Antibody Fv variants against the Comamonas MoaF-like domain-containing protein

Target, the MoaF-like domain-containing protein from Comamonas: MHYTGALLGREAVIQFPESTAQVRYSVRGDLHWCVTDKNGNVTQGNERLSYLQLSDTLHFLNWIEKTGFTVSQVIDTENGTVKAFWSYADEFSERGHRASMFVDGTFHFV

Starting Fv, with its heavy (H:) and light (L:) chains each numbered sequentially: VH: EVQLVQSGAEVKKPGSSVKVSCKASGGSAKVFLTSWVRQAPGQGLEWMGGIIPSSGTANYAQKFQGRVTITADESTSTAYMELSSLRSEDTAVYYCARWQYLGRELQISWGQGTLVTVSS VL: NFMLTQPHSVSESPGKTVTISCTRSSGIFGSNGAYWYQQRPGSAPTTVIYRNSFRQSGVPDRFSGSIDSSSNSASLTISGLKTEDEADYYCQSLDDSLKALVFGGGTKLTVL

The two are predicted to dock like this:
């Protein structure tokens, strides 16, 4: 189940405390991401978005990666902010073998 | 990629203790397990115990309960394994292994190993 | 509270495919349960497969992992065998009740 919004067809940079993400939202509803960490290590991937535009400026993006790494994030294009919930596998967690973290970032179009 | 560097080889007498260190470089904040595994000459891998850094909880194999202590110092990215009341059968290579996320991918890295020789 | 059983040795010719089995005596591997490590002579282990079927970064795609629920076994499959693949291979699983790791006895792969 997929929704759409004004980010499709656009490119952006998201700055997190520990990394920088270059992102591209295809017109077909896919995410292409390329992340550079503080040590210069680069990773990238392609994901199918579950995307709902909540308002003129608020965008709710969700995806599940092949490894099960799961992201739910809200992008505020007016204020240039990102709020994200990351969930990932952790065999030692009592919460269904999942752990999570909340991550803040900044967002700007390219 | 994470590099694990262990302390150097040791020769110990029966009844003494050994403490092996395992320091990570290339840093990630998402370490969720450090395990210690030993390998006696000509033998397979034997799990000794591990520590979950987020809780500080350590778990030990029954065989080593009471003789092994595993700790971690997150400020230096270093884990320690101390084995007491050493016997000749404790002669082995001791490895650390660390489960952590590098970005979005799990990495399970192994140290180079530390030879501990117990002889009189 | 389980054991992992591997064949003591396997051999196969360069260019061929080999499968190394790992049978769990009780309980199931589950979605996150089987891990595979390679140890070349004189070297530390390196990680090949984590969580049943994922290759660790840097591992060639000719290595693959799988689970067979009917036989309660995990398998490491190596295609296009090279002489450099000659090593000991260990499977490992988690005993979730004890929060303990369990290793198989290891399999020596010879590439003839």
């Amino acid at each position: 189940m997929h929704y759409t919004g004004a980010l499709l067809g656009r490119e952006a940079v998201i700055q997190f405390p520990e990394s920088t993400a270059q992102v591209r939202y295809s017109v077909r509803g896919d995410l292409h991401w390329c992340v550079t960490d503080k040590n210069g290590n680069v990773t990238q991937g392609n994901e199918r978005l579950s995307y709902l535009q909540l308002s003129d400026t608020l965008h709710f993006l969700n995806w599940i990666e092949k490894t099960g790494f799961t992201v739910s994030q809200v992008i505020d294009t007016e204020n240039g902010t990102v709020k994200a919930f990351w969930s990932y596998a952790d065999e030692f967690s009592e919460r269904g073998h999942r752990a999570s973290m909340f991550v803040d970032g900044t967002f700007h179009f390219v | 990629e994470v590099q694990l560097v262990q302390s150097g080889a040791e020769v110990k007498k029966p009844g003494s203790s050994v403490k092996v260190s395992c320091k990570a470089s290339g840093g990630s904040a998402k370490v969720f397990l450090t395990s210690w595994v030993r390998q006696a000459p000509g033998q397979g891998l034997e799990w000794m115990g591990g520590i979950i850094p987020s809780s500080g909880t350590a778990n030990y194999a029954q065989k080593f309960q009471g003789r092994v202590t595993i700790t971690a110092d997150e400020s230096t990215s270093t884990a320690y394994m101390e084995l007491s009341s050493l016997r000749s059968e404790d002669t082995a290579v001791y490895y650390c292994a660390r489960w952590q996320y590098l970005g979005r991918e799990l990495q399970i890295s192994w140290g180079q190993g530390t030879l501990v020789t117990v002889s009189s | 509270n389980f054991m992992l059983t591997q064949p003591h040795s396997v051999s196969e010719s360069p260019g061929k495919t080999v499968t190394i089995s790992c049978t769990r005596s009780s309980g199931i591997f589950g979605s996150n349960g089987a891990y595979w490590y390679q140890q070349r002579p004189g070297s530390a282990p390196t990680t090949v497969i984590y969580r049943n079927s994922f290759r660790q970064s840097g591992v060639p795609d000719r290595f693959s992992g799988s689970i067979d629920s009917s036989s309660n076994s995990a398998s490491l499959t190596i295609s296009g065998l090279k002489t450099e693949d000659e090593a000991d291979y260990y499977c490992q699983s988690l005993d979730d009740s004890l929060k303990a790791l369990v290793f198989g006895g290891g399999t020596k792969l010879t590439v003839l």

All structures and effects on binding described here are a prediction model's estimates, plausible perhaps, but not measured.

1. The mutation H:E105R, in CDR-H3, is expected to hurt binding. H:Glu105 has no steady contact with the target, yet with arginine in its place the model cannot position the antibody confidently. No broken contact explains the cost of this charge reversal, and the starting Fv remains the parent sequence.

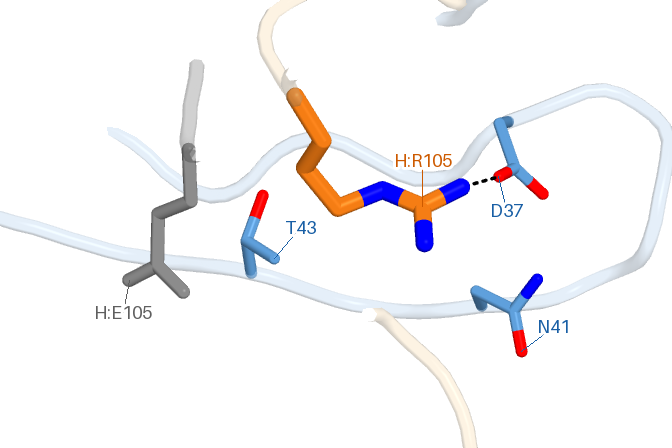
H:E105R near target Asp37, Asn41 and Thr43, with the old side chain in gray, the new one in orange and target residues in blue. In every panel, a dashed line is a polar contact in that particular model; some don't hold up in repeat predictions, and the text doesn't count them.

2. L:K99M, in CDR-L3, gives a predicted loss. L:Lys99 lies against target Phe92, whereas the methionine mutant has no reliable modelled complex. Methionine keeps a long, flexible chain but lacks the charged amino group, which suggests that lysine supplies more than a nonpolar surface. Lysine stays.

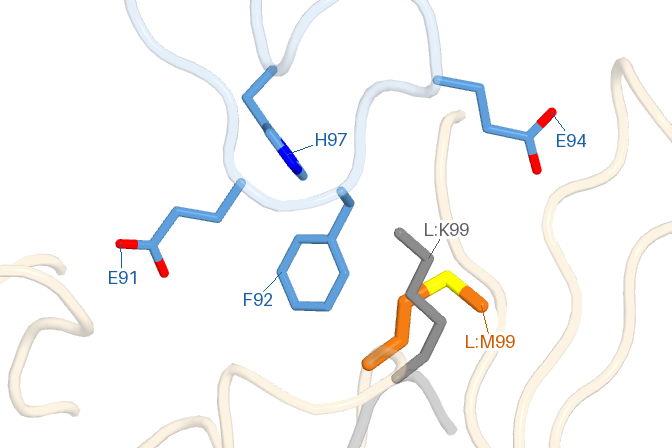
L:K99M with target Glu91, Phe92, Glu94 and His97.

3. H:L102I, in CDR-H3, is expected to help. Neither leucine nor isoleucine touches the target consistently, so the contacts do not explain the gain. Isoleucine branches closer to the backbone and may favor a useful loop shape. This mutant becomes the parent sequence.

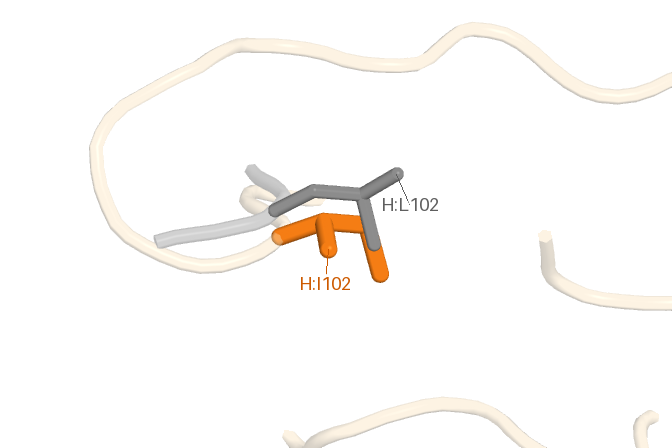
H:L102I, with no target residue near enough to be drawn.

4. The triple mutant H:W99Q + L:L94F + L:K99R brings a predicted loss. In the parent sequence, H:Trp99 of CDR-H3 grazes target Glu91, while in CDR-L3, L:Leu94 rests on target Glu91 and Phe92, and L:Lys99 on the same Phe92. The mutant cannot be placed with confidence. Larger light-chain residues may crowd this target loop, or the tryptophan ring may be missed, but the effects cannot be separated. All three mutations are dropped.

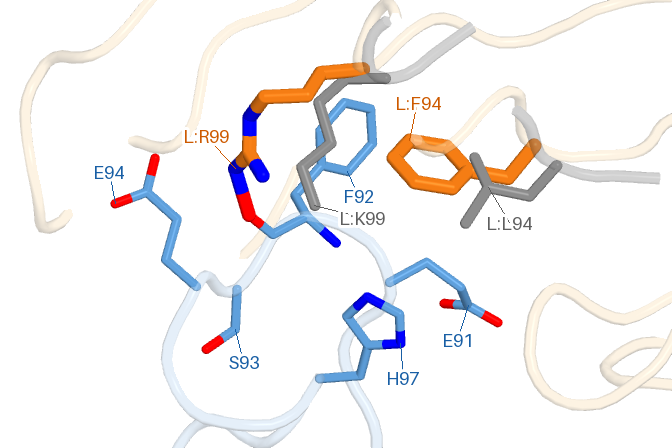
L:L94F + L:K99R beside target Glu91, Phe92, Ser93, Glu94 and His97.

5. With H:R104K, in CDR-H3, predicted binding is about the same. H:Arg104 packs against target Trp33, Glu65 and Phe69 and forms a salt bridge to that glutamate. Lysine keeps the bridge and most of the packing, exchanging target Trp33 for Trp86. Either long, positive side chain seems able to pass the aromatic rings and reach the acid. The parent sequence keeps arginine.

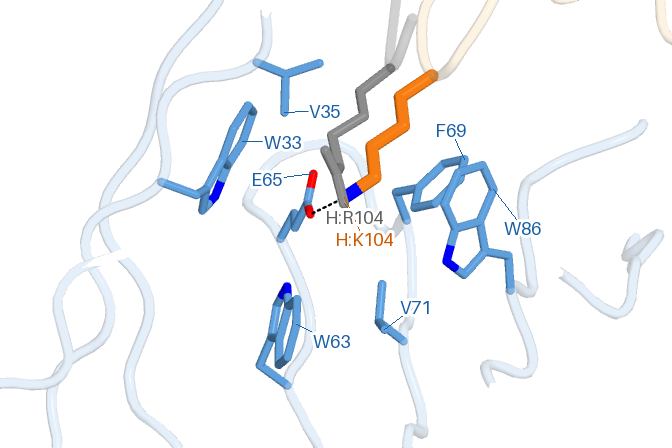
H:R104K among target Trp33, Glu65, Phe69 and Trp86.

6. L:G33P, in CDR-L1, is expected to make little difference. Glycine makes no lasting contact, and proline adds one with target Glu91. Elsewhere, however, L:Lys99 loses its packing against target Phe92. The two changes may cancel, and the mutation is not carried forward.

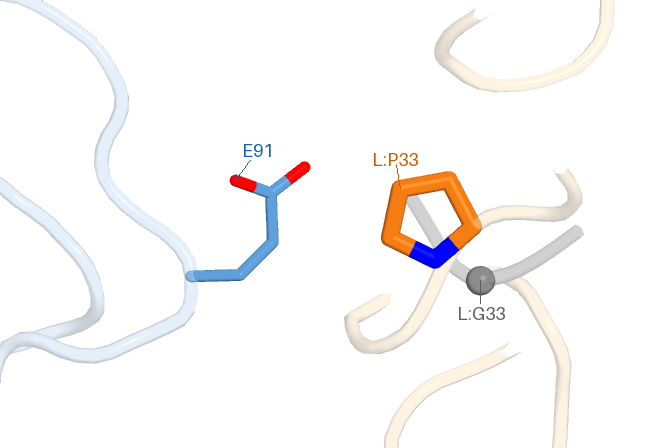
L:G33P next to target Glu91.

7. A predicted loss follows from H:W99Y. The tryptophan in CDR-H3 only brushes target Glu91, and tyrosine holds no steady contact at all. Since so little direct contact is lost, the larger indole ring may also serve to support the neighboring antibody loops. Tryptophan is retained.

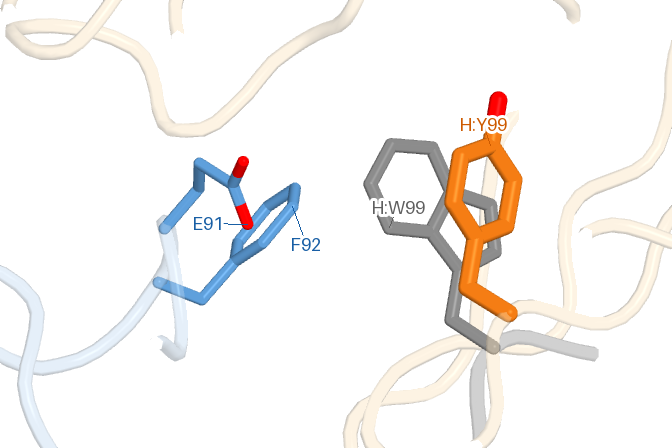
H:W99Y with target Glu91 and Phe92.

8. L:R51E, in CDR-L2, is expected to hurt badly. L:Arg51 lies against target Ala89, hydrogen-bonds to its backbone and forms a salt bridge with target Glu91. Glutamate cannot donate that hydrogen bond and would bring a negative charge toward another, which probably explains why no dependable binding arrangement emerges. The parent sequence is unchanged.

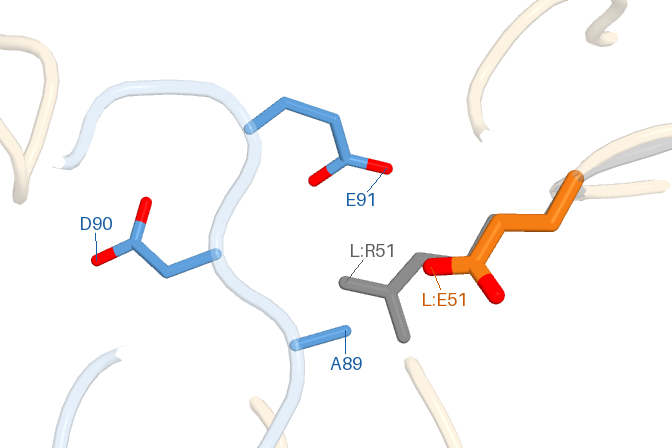
L:R51E, laid onto the pose of the parent sequence, with target Ala89, Asp90 and Glu91.

9. H:F32I, in CDR-H1, yields a large predicted gain. Phenylalanine and isoleucine both sit against target Asp90 and Phe92, so a change of partners is not the explanation. The compact, branched side chain may fit this target loop more comfortably than a broad, rigid ring. The mutation joins H:L102I in the parent sequence.

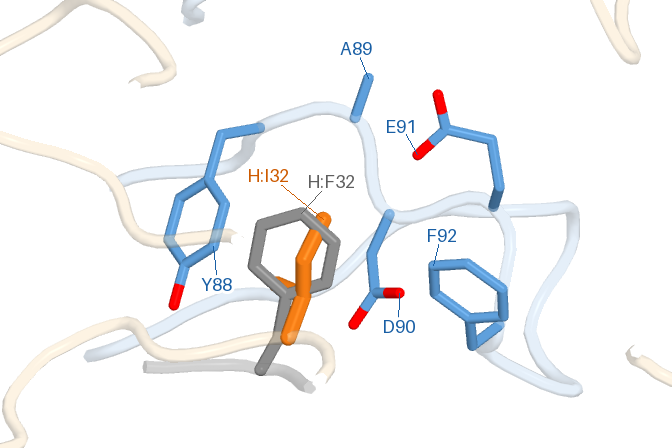
H:F32I beside the target segment from Tyr88 to Phe92.

10. H:E105R, made in the current parent sequence, leaves predicted binding essentially level. Neither glutamate nor arginine engages the target steadily, although H:Ser54 picks up a contact with target Ser93. The same mutation was unfavorable in mutant 1, so its effect appears to depend on the surrounding sequence. This mutant is set aside.

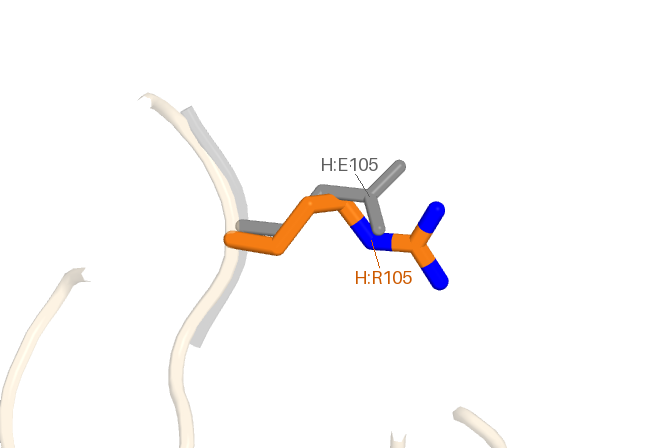
H:E105R, with no target residue within drawing distance.

11. For L:R51S, the result is a large predicted loss. Serine is too short to reproduce the arginine's hydrogen bond to target Ala89 and has no charge to pair with target Glu91, and the modelled complex becomes uncertain. Because serine is neutral, repulsion alone cannot account for the losses at this position. The arginine's own interactions probably matter, and it is kept.

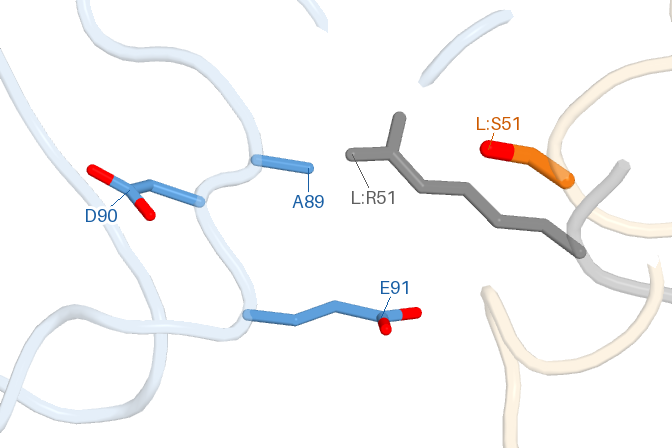
L:R51S with target Ala89, Asp90 and Glu91.

12. Together, H:I32M + H:S54M + L:S31A are expected to hurt. H:Met32 meets target Asp90 and Phe92, as isoleucine does. In CDR-H2, H:Ser54 has glancing contacts with target Asp90, Phe92 and Ser93, which methionine does not maintain. In CDR-L1, neither L:Ser31 nor its replacement has a steady partner. A poorer fit of either flexible methionine is possible, but no single mutation can be blamed, and none is adopted.

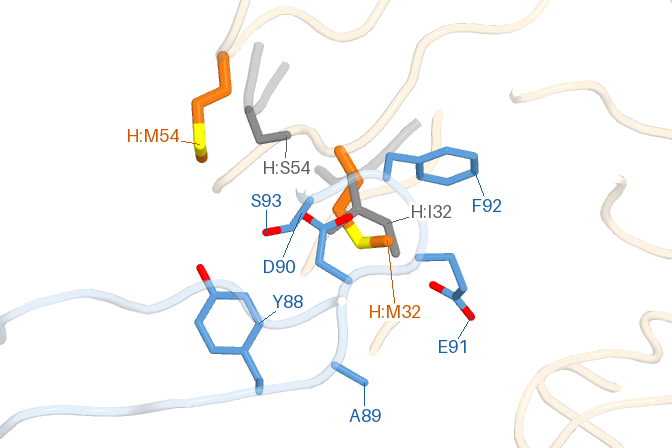
H:I32M + H:S54M along the target segment from Tyr88 to Ser93.

13. L:R51D carries a heavy predicted loss. Aspartate is short and acidic, unsuited both to bonding with the backbone of target Ala89 and to pairing with target Glu91, and the model finds no convincing placement. Glutamate, serine and aspartate all fare much worse than arginine, which points to its missing interactions as the common cause. L:Arg51 stays.

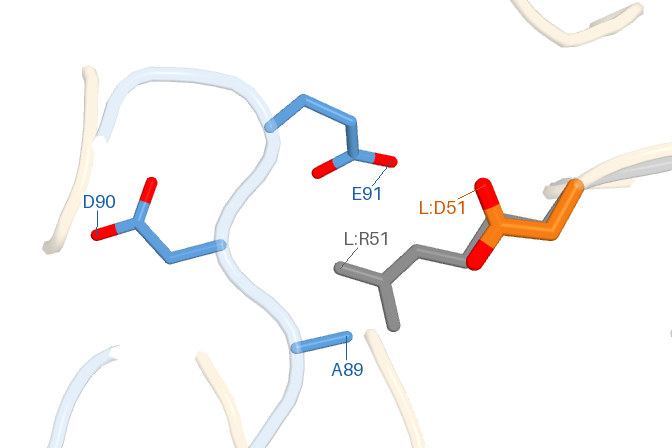
L:R51D, superimposed on the pose of the parent sequence, with target Ala89, Asp90 and Glu91.

14. H:K30I, in CDR-H1, produces a predicted gain. Lysine lies against target Tyr88 and Met101, and isoleucine keeps both while adding target Trp86. These strand residues form a largely nonpolar patch that plausibly suits a hydrocarbon side chain better than a charged one. New packing also appears between H:Tyr101 and target Phe69, and between H:Arg104 and target Thr67. The mutation enters the parent sequence.

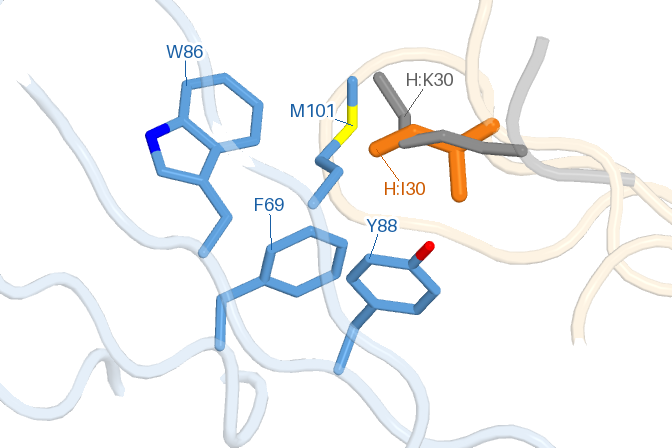
H:K30I with target Phe69, Trp86, Tyr88 and Met101.

15. The combination H:L33H + H:G103V + H:E105R is expected to help. In CDR-H1, histidine takes over the leucine's contact with target Phe92. In CDR-H3, H:Gly103 only skims target Phe69, whereas valine packs against target Val35, Asp37, Asn41 and Thr43 and makes a backbone hydrogen bond to that threonine. Unlike the glutamate it replaces, H:Arg105 engages the target, lying against Thr43 and Thr67 and forming a salt bridge with Glu65. Elsewhere, H:Ala29 gains a backbone hydrogen bond to target Glu18, H:Ile102 meets target Asn41, and L:Arg51 settles against target Ala89. H:Arg104 gives up packing with target Glu65 and Thr67 but keeps its salt bridge. Since H:E105R alone brought no predicted gain, the valine may seat the loop so that arginine can reach, though no mutant isolates this. All three mutations are kept.

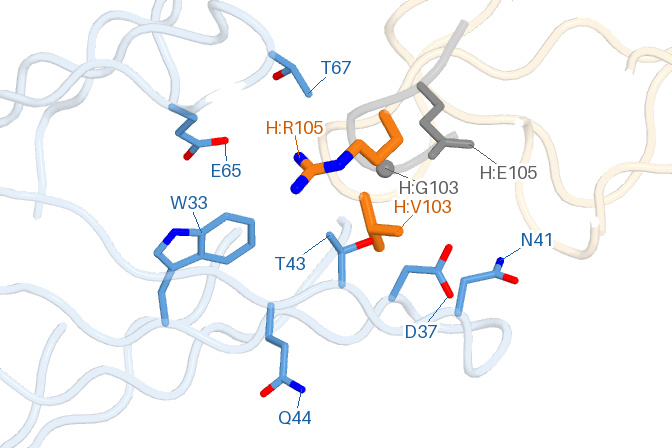
H:G103V + H:E105R with target Asp37, Asn41, Thr43, Glu65 and Thr67.

The best design overall is mutant 15, which carries H:K30I + H:F32I + H:L33H + H:L102I + H:G103V + H:E105R and shows a large predicted gain over the starting Fv.

Its sequence: VH: EVQLVQSGAEVKKPGSSVKVSCKASGGSAIVIHTSWVRQAPGQGLEWMGGIIPSSGTANYAQKFQGRVTITADESTSTAYMELSSLRSEDTAVYYCARWQYIVRRLQISWGQGTLVTVSS VL: NFMLTQPHSVSESPGKTVTISCTRSSGIFGSNGAYWYQQRPGSAPTTVIYRNSFRQSGVPDRFSGSIDSSSNSASLTISGLKTEDEADYYCQSLDDSLKALVFGGGTKLTVL

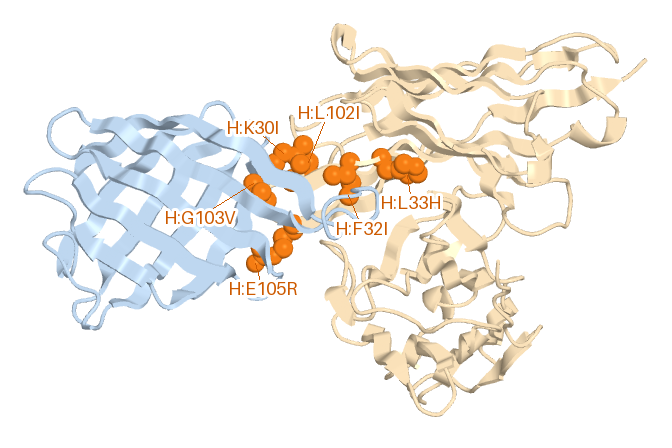
The whole final complex, with the target in pale blue, the antibody in pale orange and side chains that differ from the start as orange spheres.

The predictions favor a binder that surrounds the target loop from Ala89 to Phe92. L:Arg51 supplies a long, positive hydrogen-bond donor for target Ala89 and Glu91, and L:Tyr35 also bonds to that glutamate. Target Phe92 is enclosed by H:His33, H:Ile52, H:Trp99, L:Leu94, L:Lys99 and L:Leu101.

Branched, nonpolar side chains are favored at H:Ile32, beside target Asp90, at H:Ile30, on target Trp86, Tyr88 and Met101, and at H:Ile102. Target Glu65 is suited by a positive partner at H:104, either arginine or lysine. H:Val103 and H:Arg105 extend the interface around target Thr43, but are supported only as a set with H:His33.

The predictions argue most strongly against acidic residues or serine in place of L:Arg51. They also disfavor tyrosine for H:Trp99 and methionine for L:Lys99, and give no reason to introduce H:E105R on its own.